User: Which surface of this Escherichia coli helix-turn-helix transcriptional regulator does the binder cover?
Target: TRFPHLVSGFFVGGNMEPKLLRVDQVLELLNISRSKLYKLLNTEPVFPRPIKLGGMLYFIPEEIDEFINLQRRVKR
Starting minibinder, 88 residues: GSGERLRELLRFIRRHPRFREAGEGFERAVAESDEDLDDEDLEAIAFTQLAQTLREQGLAEGVPPPFSIPDPDERHRALLALAERAAQ

In silico complex, binder last:
Amino acid sequence: TRFPHLVSGFFVGGNMEPKLLRVDQVLELLNISRSKLYKLLNTEPVFPRPIKLGGMLYFIPEEIDEFINLQRRVKR
Amino acid sequence: GSGERLRELLRFIRRHPRFREAGEGFERAVAESDEDLDDEDLEAIAFTQLAQTLREQGLAEGVPPPFSIPDPDERHRALLALAERAAQ
Repeated sequence: TRFPHLVSGFFVGGNMEPKLLRVDQVLELLNISRSKLYKLLNTEPVFPRPIKLGGMLYFIPEEIDEFINLQRRVKR
Repeated sequence: GSGERLRELLRFIRRHPRFREAGEGFERAVAESDEDLDDEDLEAIAFTQLAQTLREQGLAEGVPPPFSIPDPDERHRALLALAERAAQ
């Protein structure tokens, strides 16, 4: 569908290729600075671990979504 | 402080060519930032890049994750101890 590119993968016809998020996309989704992201990576155990591919850091969208949902429940 | 830990991380990376990717990742992250970065910010970037380079190379498995340690000095020592062992 048009929406698998937001933050999660979607199956169409039994084939799935989840989109990885680049650092800039994660910053925008969480509305945080680059320095804050790196601090979260080092200090927040539940924050998703990145994947290094070709020297670039990527994040799995489902893990970012899970982190957001967890924060809402803990904070609430 | 953060400045001393940063210099130690960067010196370690420079000294060990197998971790060149961590240095390259550090430089890229700094270049892509559009904000003023202090020593604490720079240290967090360097730490992350070395830690993830170790993971990518399969050198961090089976060791307690230093990434979750709240105390920054303890976390720094844990990462360097892991990296030193991997460099042997």

Advisor: It covers the target's helix from Arg34 to Thr43, the following loop, and the strands carrying Lys52 and Leu57. Every structure and binding change here is a computed prediction, not an observation. Each candidate alters the reference, the best design so far.

User: The binder's Gln52, in helix 3, rests against the target's Pro50, Lys52 and Leu57. Is Gln52 to Trp harmful or helpful?

Advisor: Harmful, in the prediction. Trp lies against the target's Arg49 and Pro50, and giving up the other two contacts may be the cost.

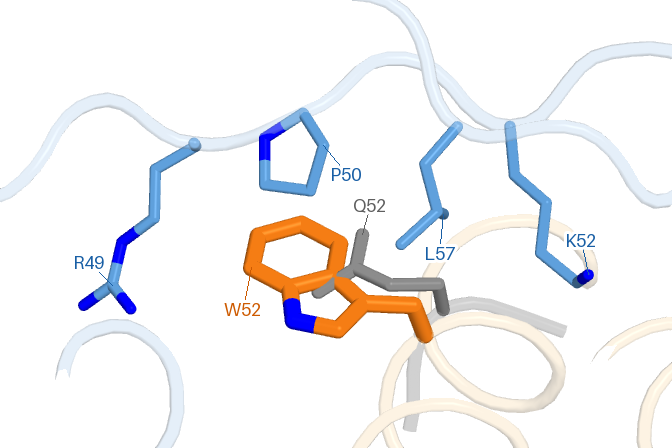
Gln52 to Trp near the target's Arg49, Pro50, Lys52 and Leu57, with the old side chain gray, the new orange and target residues blue. Each close-up shows one of several predicted models, with close polar atoms joined by dashes; the text counts only contacts that most of the models share.

User: Glu21, in the binder's helix 2, hydrogen-bonds to the backbone of the target's Gly55. Does Glu21 to Lys hurt binding?

Advisor: Yes, predicted binding suffers greatly, and no reliable complex emerges. A positive charge near the target's Lys52 may be unwelcome.

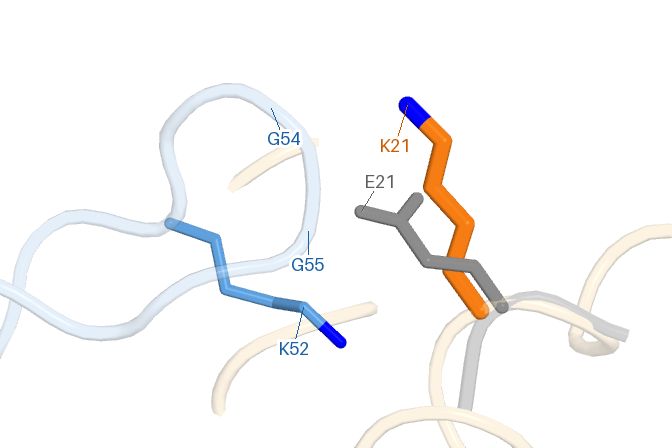
Glu21 to Lys near the target's Lys52, Gly54 and Gly55.

User: The binder's Arg28 and Glu35 hydrogen-bond to the target's Gly55 and Ser35 respectively, while its Ile69 grazes Asn42. What do Arg28 to Tyr, Glu35 to Ile and Ile69 to Met together do to affinity?

Advisor: They reduce predicted affinity, and the binder's placement becomes uncertain. Lost hydrogen bonds are plausible, but the blame cannot be divided.

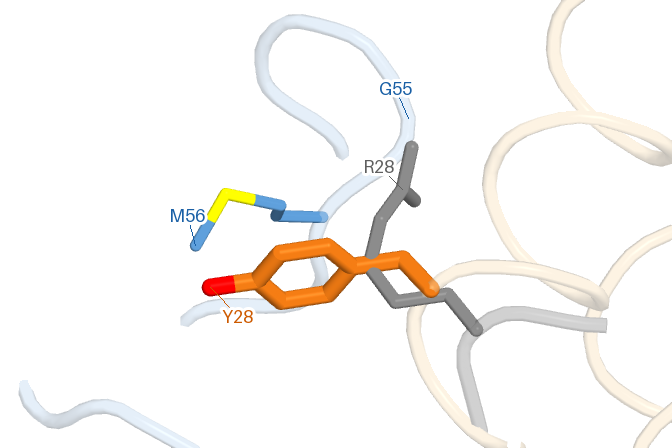
Arg28 to Tyr near the target's Gly55 and Met56.

User: The binder's Glu40, in helix 3, forms a salt bridge with the target's Lys39. Does Glu40 to Ala improve or worsen binding?

Advisor: It worsens modelled binding. Ala hardly reaches that lysine and has no charge to pair with it, the likely explanation.

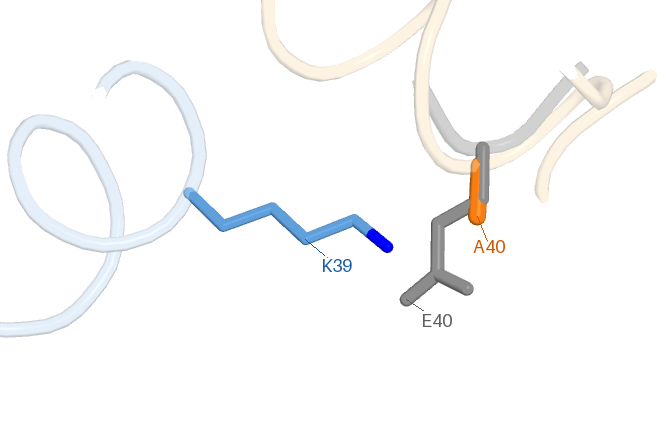
Glu40 to Ala beside the target's Lys39.

User: From a loop, the binder's Glu35 hydrogen-bonds to both backbone and side chain of the target's Ser35. Is Glu35 to Thr helpful or harmful?

Advisor: Very harmful, as computed, with no dependable docking. Thr probably lacks the reach and charge to meet the start of the target's helix, where exposed backbone NH groups welcome a carboxylate.

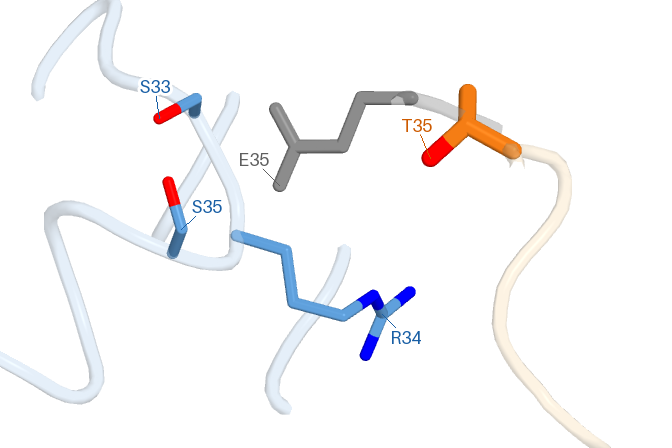
Glu35 to Thr near the target's Ser33, Arg34 and Ser35.

User: The binder's Arg28 touches the target's Gly55 and Met56, its Glu32 pairs with Arg34, and its Gln52 meets Pro50, Lys52 and Leu57. Do Arg28 to Leu, Glu32 to Tyr and Gln52 to Arg hurt?

Advisor: Yes, predicted binding falls sharply, leaving no trustworthy arrangement. Removing polar anchors while adding a positive charge near the target's Lys52 could explain it, though no change is isolated.

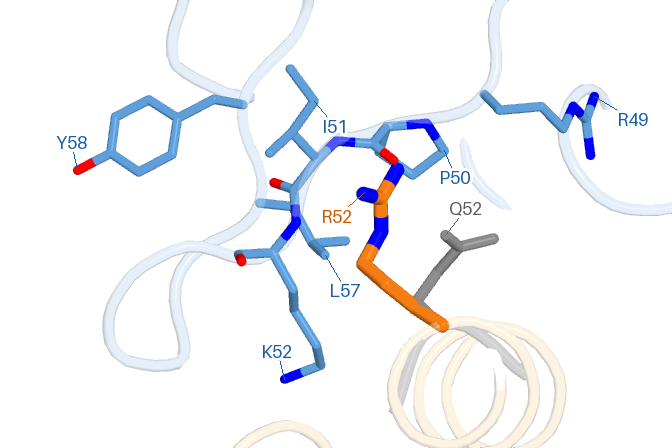
Gln52 to Arg, laid onto the earlier pose, near the target's Arg49, Pro50, Lys52 and Leu57.

User: The binder's Glu35 holds the target's Ser35, its Ile45 leans on Tyr38, and its Phe67 skims the area around Asn42. What happens to affinity with Glu35 to Leu, Ile45 to Met and Phe67 to Leu?

Advisor: Expected affinity drops steeply, and the complex is unresolved. Leu cannot make Glu35's hydrogen bonds, which could suffice; the other changes cannot be judged separately.

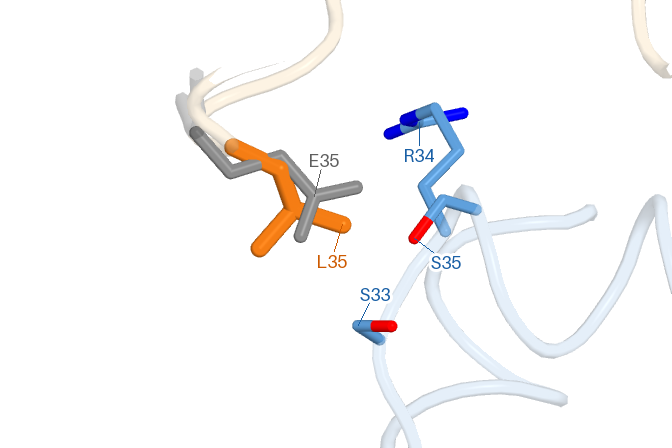
Glu35 to Leu, laid onto the earlier pose, near the target's Ser33, Arg34 and Ser35.

User: The binder's Ala29, in helix 2, sits against the target's Tyr38. Does Ala29 to Met improve or worsen binding?

Advisor: It greatly worsens predicted binding, with no convincing fit. There is probably too little room beside the ring.

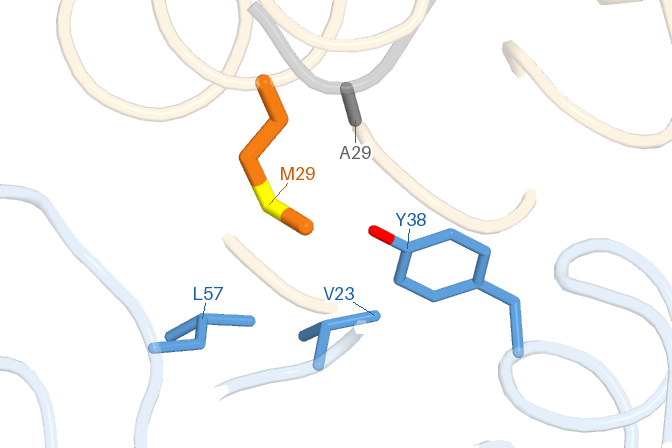
Ala29 to Met near the target's Val23, Tyr38 and Leu57.

User: The binder's Glu35 and Gln49 hydrogen-bond to the target's Ser35 and Lys52 respectively; its Gln57 has no lasting contact. Are Glu35 to Asp, Gln49 to Glu and Gln57 to Asn harmful or helpful?

Advisor: Neither; the prediction is roughly neutral, so the reference stays. The binder's Glu49 gains a salt bridge to the target's Lys52, but its Asp35 and Asn57 hold nothing steadily, and its Glu21 loses a hydrogen bond. Gains and losses may cancel.

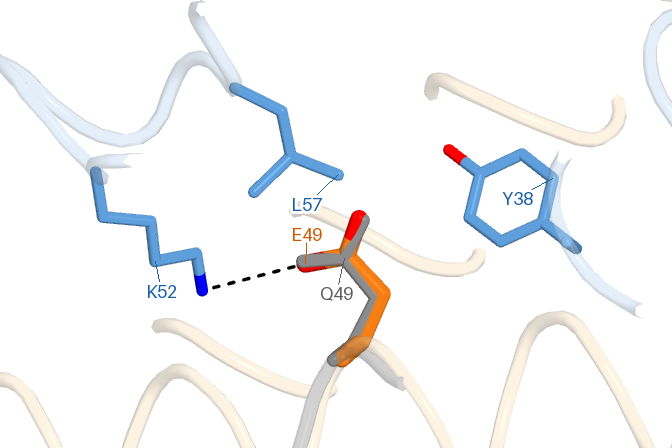
Gln49 to Glu near the target's Tyr38, Lys52 and Leu57.

User: Does Glu35 to Ile alone hurt, at the binder position bonded to the target's Ser35?

Advisor: Yes, severely in the prediction, and the binder finds no clear placement. A hydrocarbon side chain presumably leaves those hydrogen-bond donors unsatisfied.

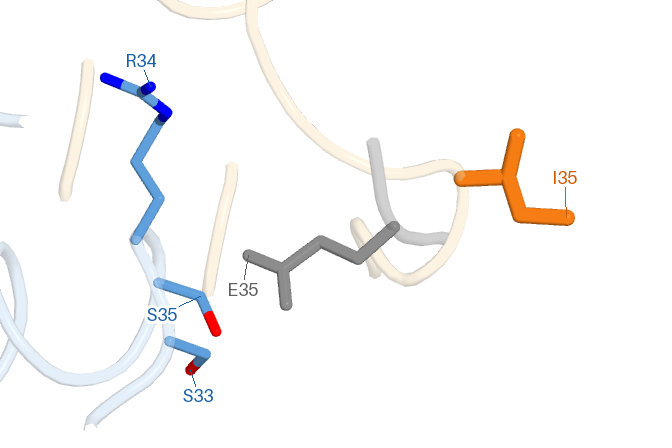
Glu35 to Ile, laid onto the earlier pose, near the target's Ser33, Arg34 and Ser35.

User: The binder's loop residue Ser33 only brushes the target's Arg34. What does Ser33 to Asp do to affinity?

Advisor: It greatly reduces computed affinity, and the docking is doubtful. The contacts do not explain this, since an acid would seem to suit arginine.

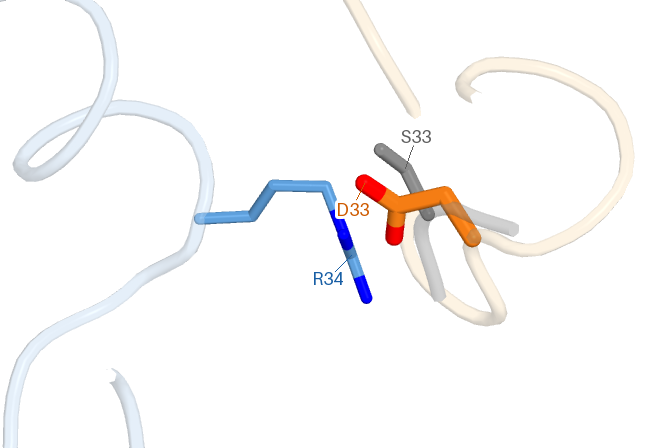
Ser33 to Asp beside the target's Arg34.

User: The binder's Ile45, in helix 3, touches the target's Tyr38. Does Ile45 to Met by itself improve or worsen binding?

Advisor: It improves predicted binding and becomes the reference. Met reaches the target's Arg34 and Ser35 as well as Tyr38, and the binder's Glu32 adds a backbone hydrogen bond with Arg34. The longer, flexible chain probably fills this space better.

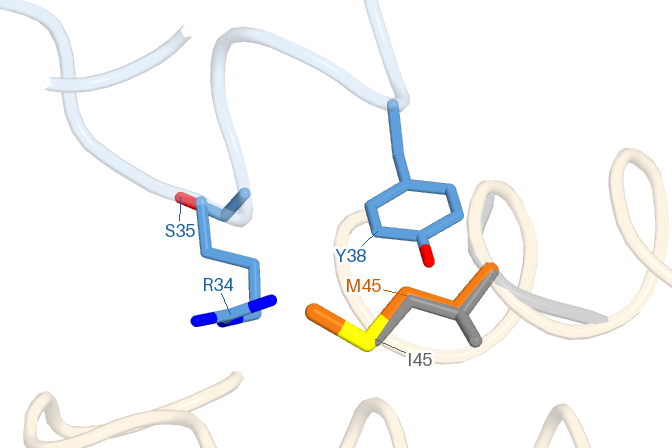
Ile45 to Met near the target's Arg34, Ser35 and Tyr38.

User: With Met45 in place, the binder's Gln52 still meets the target's Pro50, Lys52 and Leu57. Is Gln52 to Trp harmful or helpful here?

Advisor: Harmful again, as modelled. Trp touches the target's Arg49, Pro50 and Lys52 but leaves Leu57, and the binder's Glu40 loses its salt bridge. Both losses may contribute.

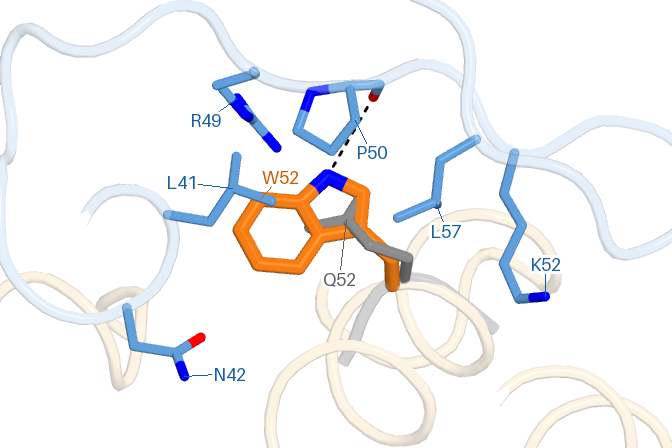
Gln52 to Trp near the target's Arg49, Pro50, Lys52 and Leu57.

User: The binder's Glu35 now bonds to the backbone of the target's Arg34 as well as to Ser35. Does Glu35 to Asp hurt?

Advisor: Yes, it hurts predicted binding. Asp only grazes the target's Ser33 and Ser35, and the binder's Met45 loses Arg34. The charge is unchanged, so length seems to matter.

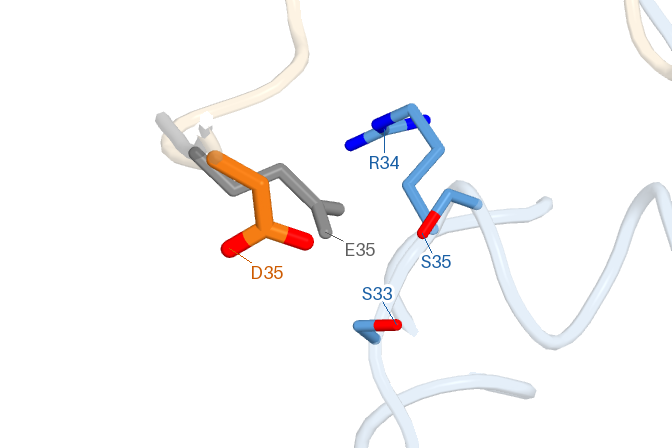
Glu35 to Asp near the target's Ser33, Arg34 and Ser35.

User: The binder's Ala44, in helix 3, nestles against the target's Tyr38 and Lys39, with a backbone hydrogen bond to Asn42. What does Ala44 to Leu do to affinity?

Advisor: It lowers expected affinity. Leu keeps those contacts and adds packing on Asn42, but the binder's Glu40 loses the target's Lys39. The bulk probably disrupts that salt bridge.

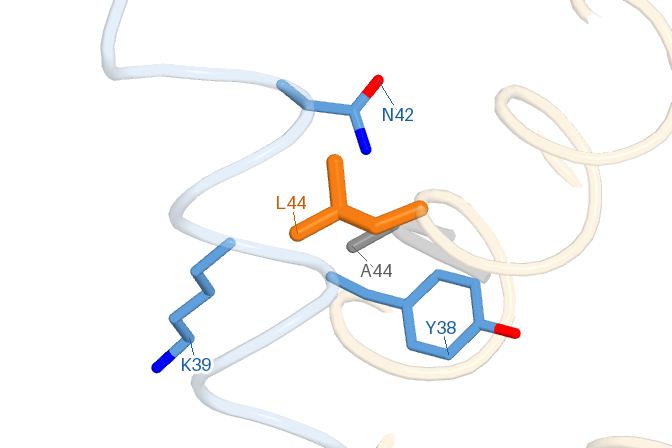
Ala44 to Leu near the target's Tyr38, Lys39 and Asn42.

User: In helix 3, the binder's Thr48 touches the target's Tyr38 and bonds to Asn42, its Gln49 bonds to Lys52, and its Gln52 meets Pro50, Lys52 and Leu57. Do Thr48 to Tyr, Gln49 to Glu and Gln52 to Trp improve or worsen binding?

Advisor: They improve predicted binding, and all three join the reference. Tyr48 spans the target's Tyr38, Leu41, Pro50 and Leu57, Glu49 forms a salt bridge with Lys52, and Trp52 lies on Pro50, Ile51 and Lys52. The binder's Glu21 loses its contacts. Tyr may cover the hydrophobic surface that Trp alone leaves open, but the credit belongs to the combination.

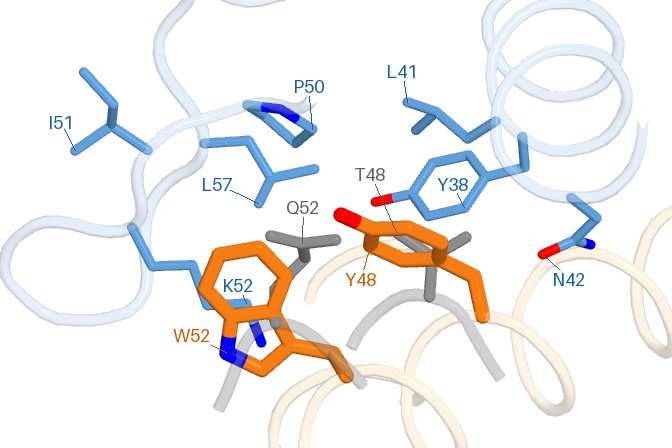
Thr48 to Tyr and Gln52 to Trp near the target's Tyr38, Leu41, Pro50, Ile51, Lys52 and Leu57.

User: The binder's Arg28, in helix 2, bonds to the backbone of the target's Gly55 and rests on Met56. Is Arg28 to Lys harmful or helpful?

Advisor: Harmful, by the prediction. Lys bonds to the target's Gly54 instead, while the binder's Ala29 loses Tyr38 and its Glu35 loses Ser35. Despite new contacts elsewhere, arginine's broad tip seems to seat the binder better.

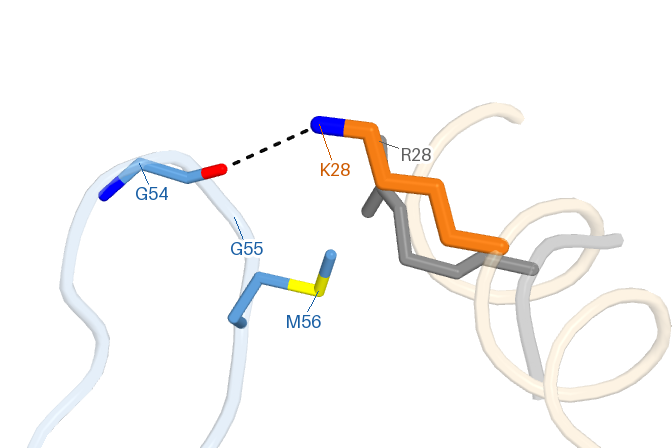
Arg28 to Lys near the target's Gly54, Gly55 and Met56.

User: The binder's loop residue Phe67 now lies on the target's Asn42, Thr43 and Pro45. Does Phe67 to Thr hurt?

Advisor: No, it helps predicted binding and is carried forward. Thr keeps those contacts and adds the target's Glu44, while the binder's Glu35 regains a bond to the Arg34 backbone. A small polar residue may suit this mostly polar edge.

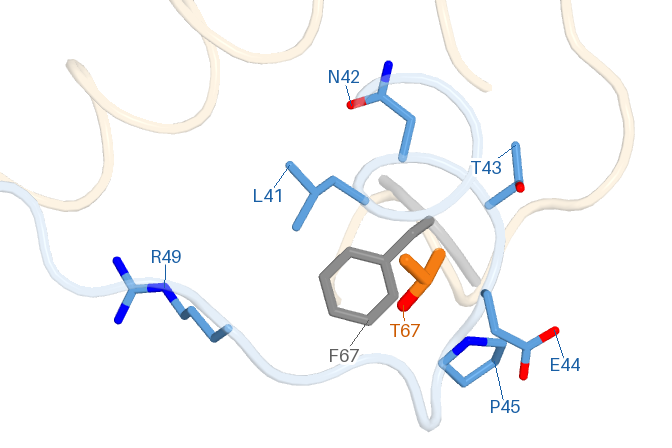
Phe67 to Thr near the target's Asn42, Thr43, Glu44 and Pro45.

User: The binder's Glu32 pairs with the target's Arg34, its Phe47 rests on Asn42, and its Thr67 covers Asn42 through Pro45. What do Glu32 to Lys, Phe47 to Tyr and Thr67 to Phe do to affinity?

Advisor: They sharply reduce predicted affinity. The binder shifts, Lys32 merely brushes the target's Lys39, and Tyr47 and Phe67 make no stable contact. Charge reversal beside the target's Arg34 is a plausible cause, though untested alone.

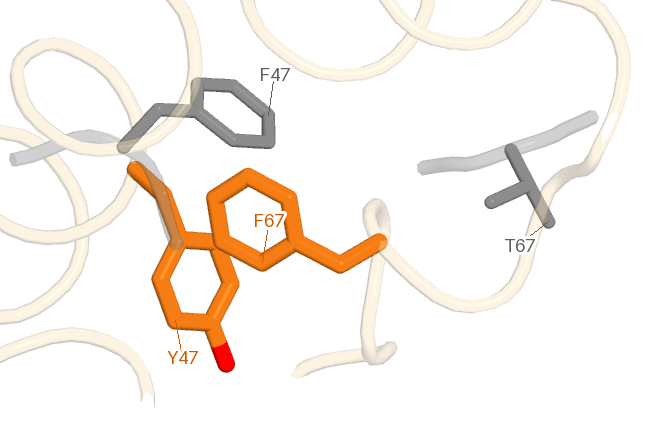
Thr67 to Phe and Phe47 to Tyr, with the old binder laid onto the new pose and no target residue close enough to draw.

User: Which design is best overall?

Advisor: The one carrying Ile45 to Met, Thr48 to Tyr, Gln49 to Glu, Gln52 to Trp and Phe67 to Thr. Its predicted binding is far better than the starting design's, with a confidently modelled interface.
Final sequence: GSGERLRELLRFIRRHPRFREAGEGFERAVAESDEDLDDEDLEAMAFYELAWTLREQGLAEGVPPPTSIPDPDERHRALLALAERAAQ

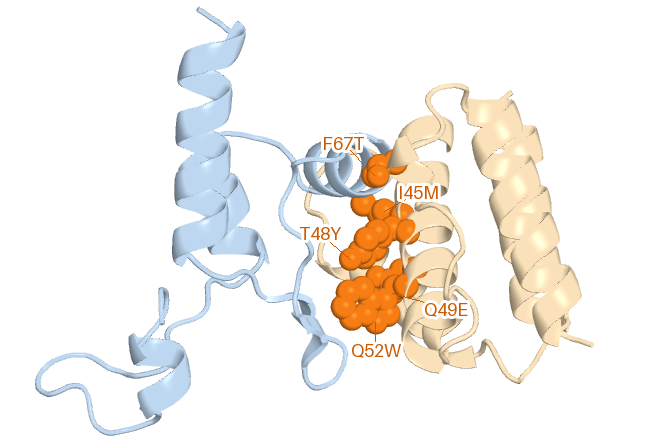
The whole final complex, with the target pale blue, the binder pale orange and side chains that differ from the start as orange spheres.

User: What does this target want from a binder?

Advisor: The predictions favor acids facing its positive charges: the binder's Glu32 at the target's Arg34, Glu40 and Asp41 at Lys39, and Glu49 at Lys52. They also favor the binder's full-length Glu35 at the start of the target's helix and its Arg28 at the Gly55 backbone.

Around the target's Tyr38, they favor small alanines at binder positions 29 and 44, flexible Met45, and aromatic Tyr48 reaching toward Leu57. The binder's Trp52 is favored only alongside Tyr48 and Glu49, and its small, polar Thr67 suits the edge near the target's Pro45.

They argue against shortening Glu35 or removing its charge, enlarging those alanines, stripping Glu40's charge, or placing Lys at binder positions 21 and 28 or Asp at 33.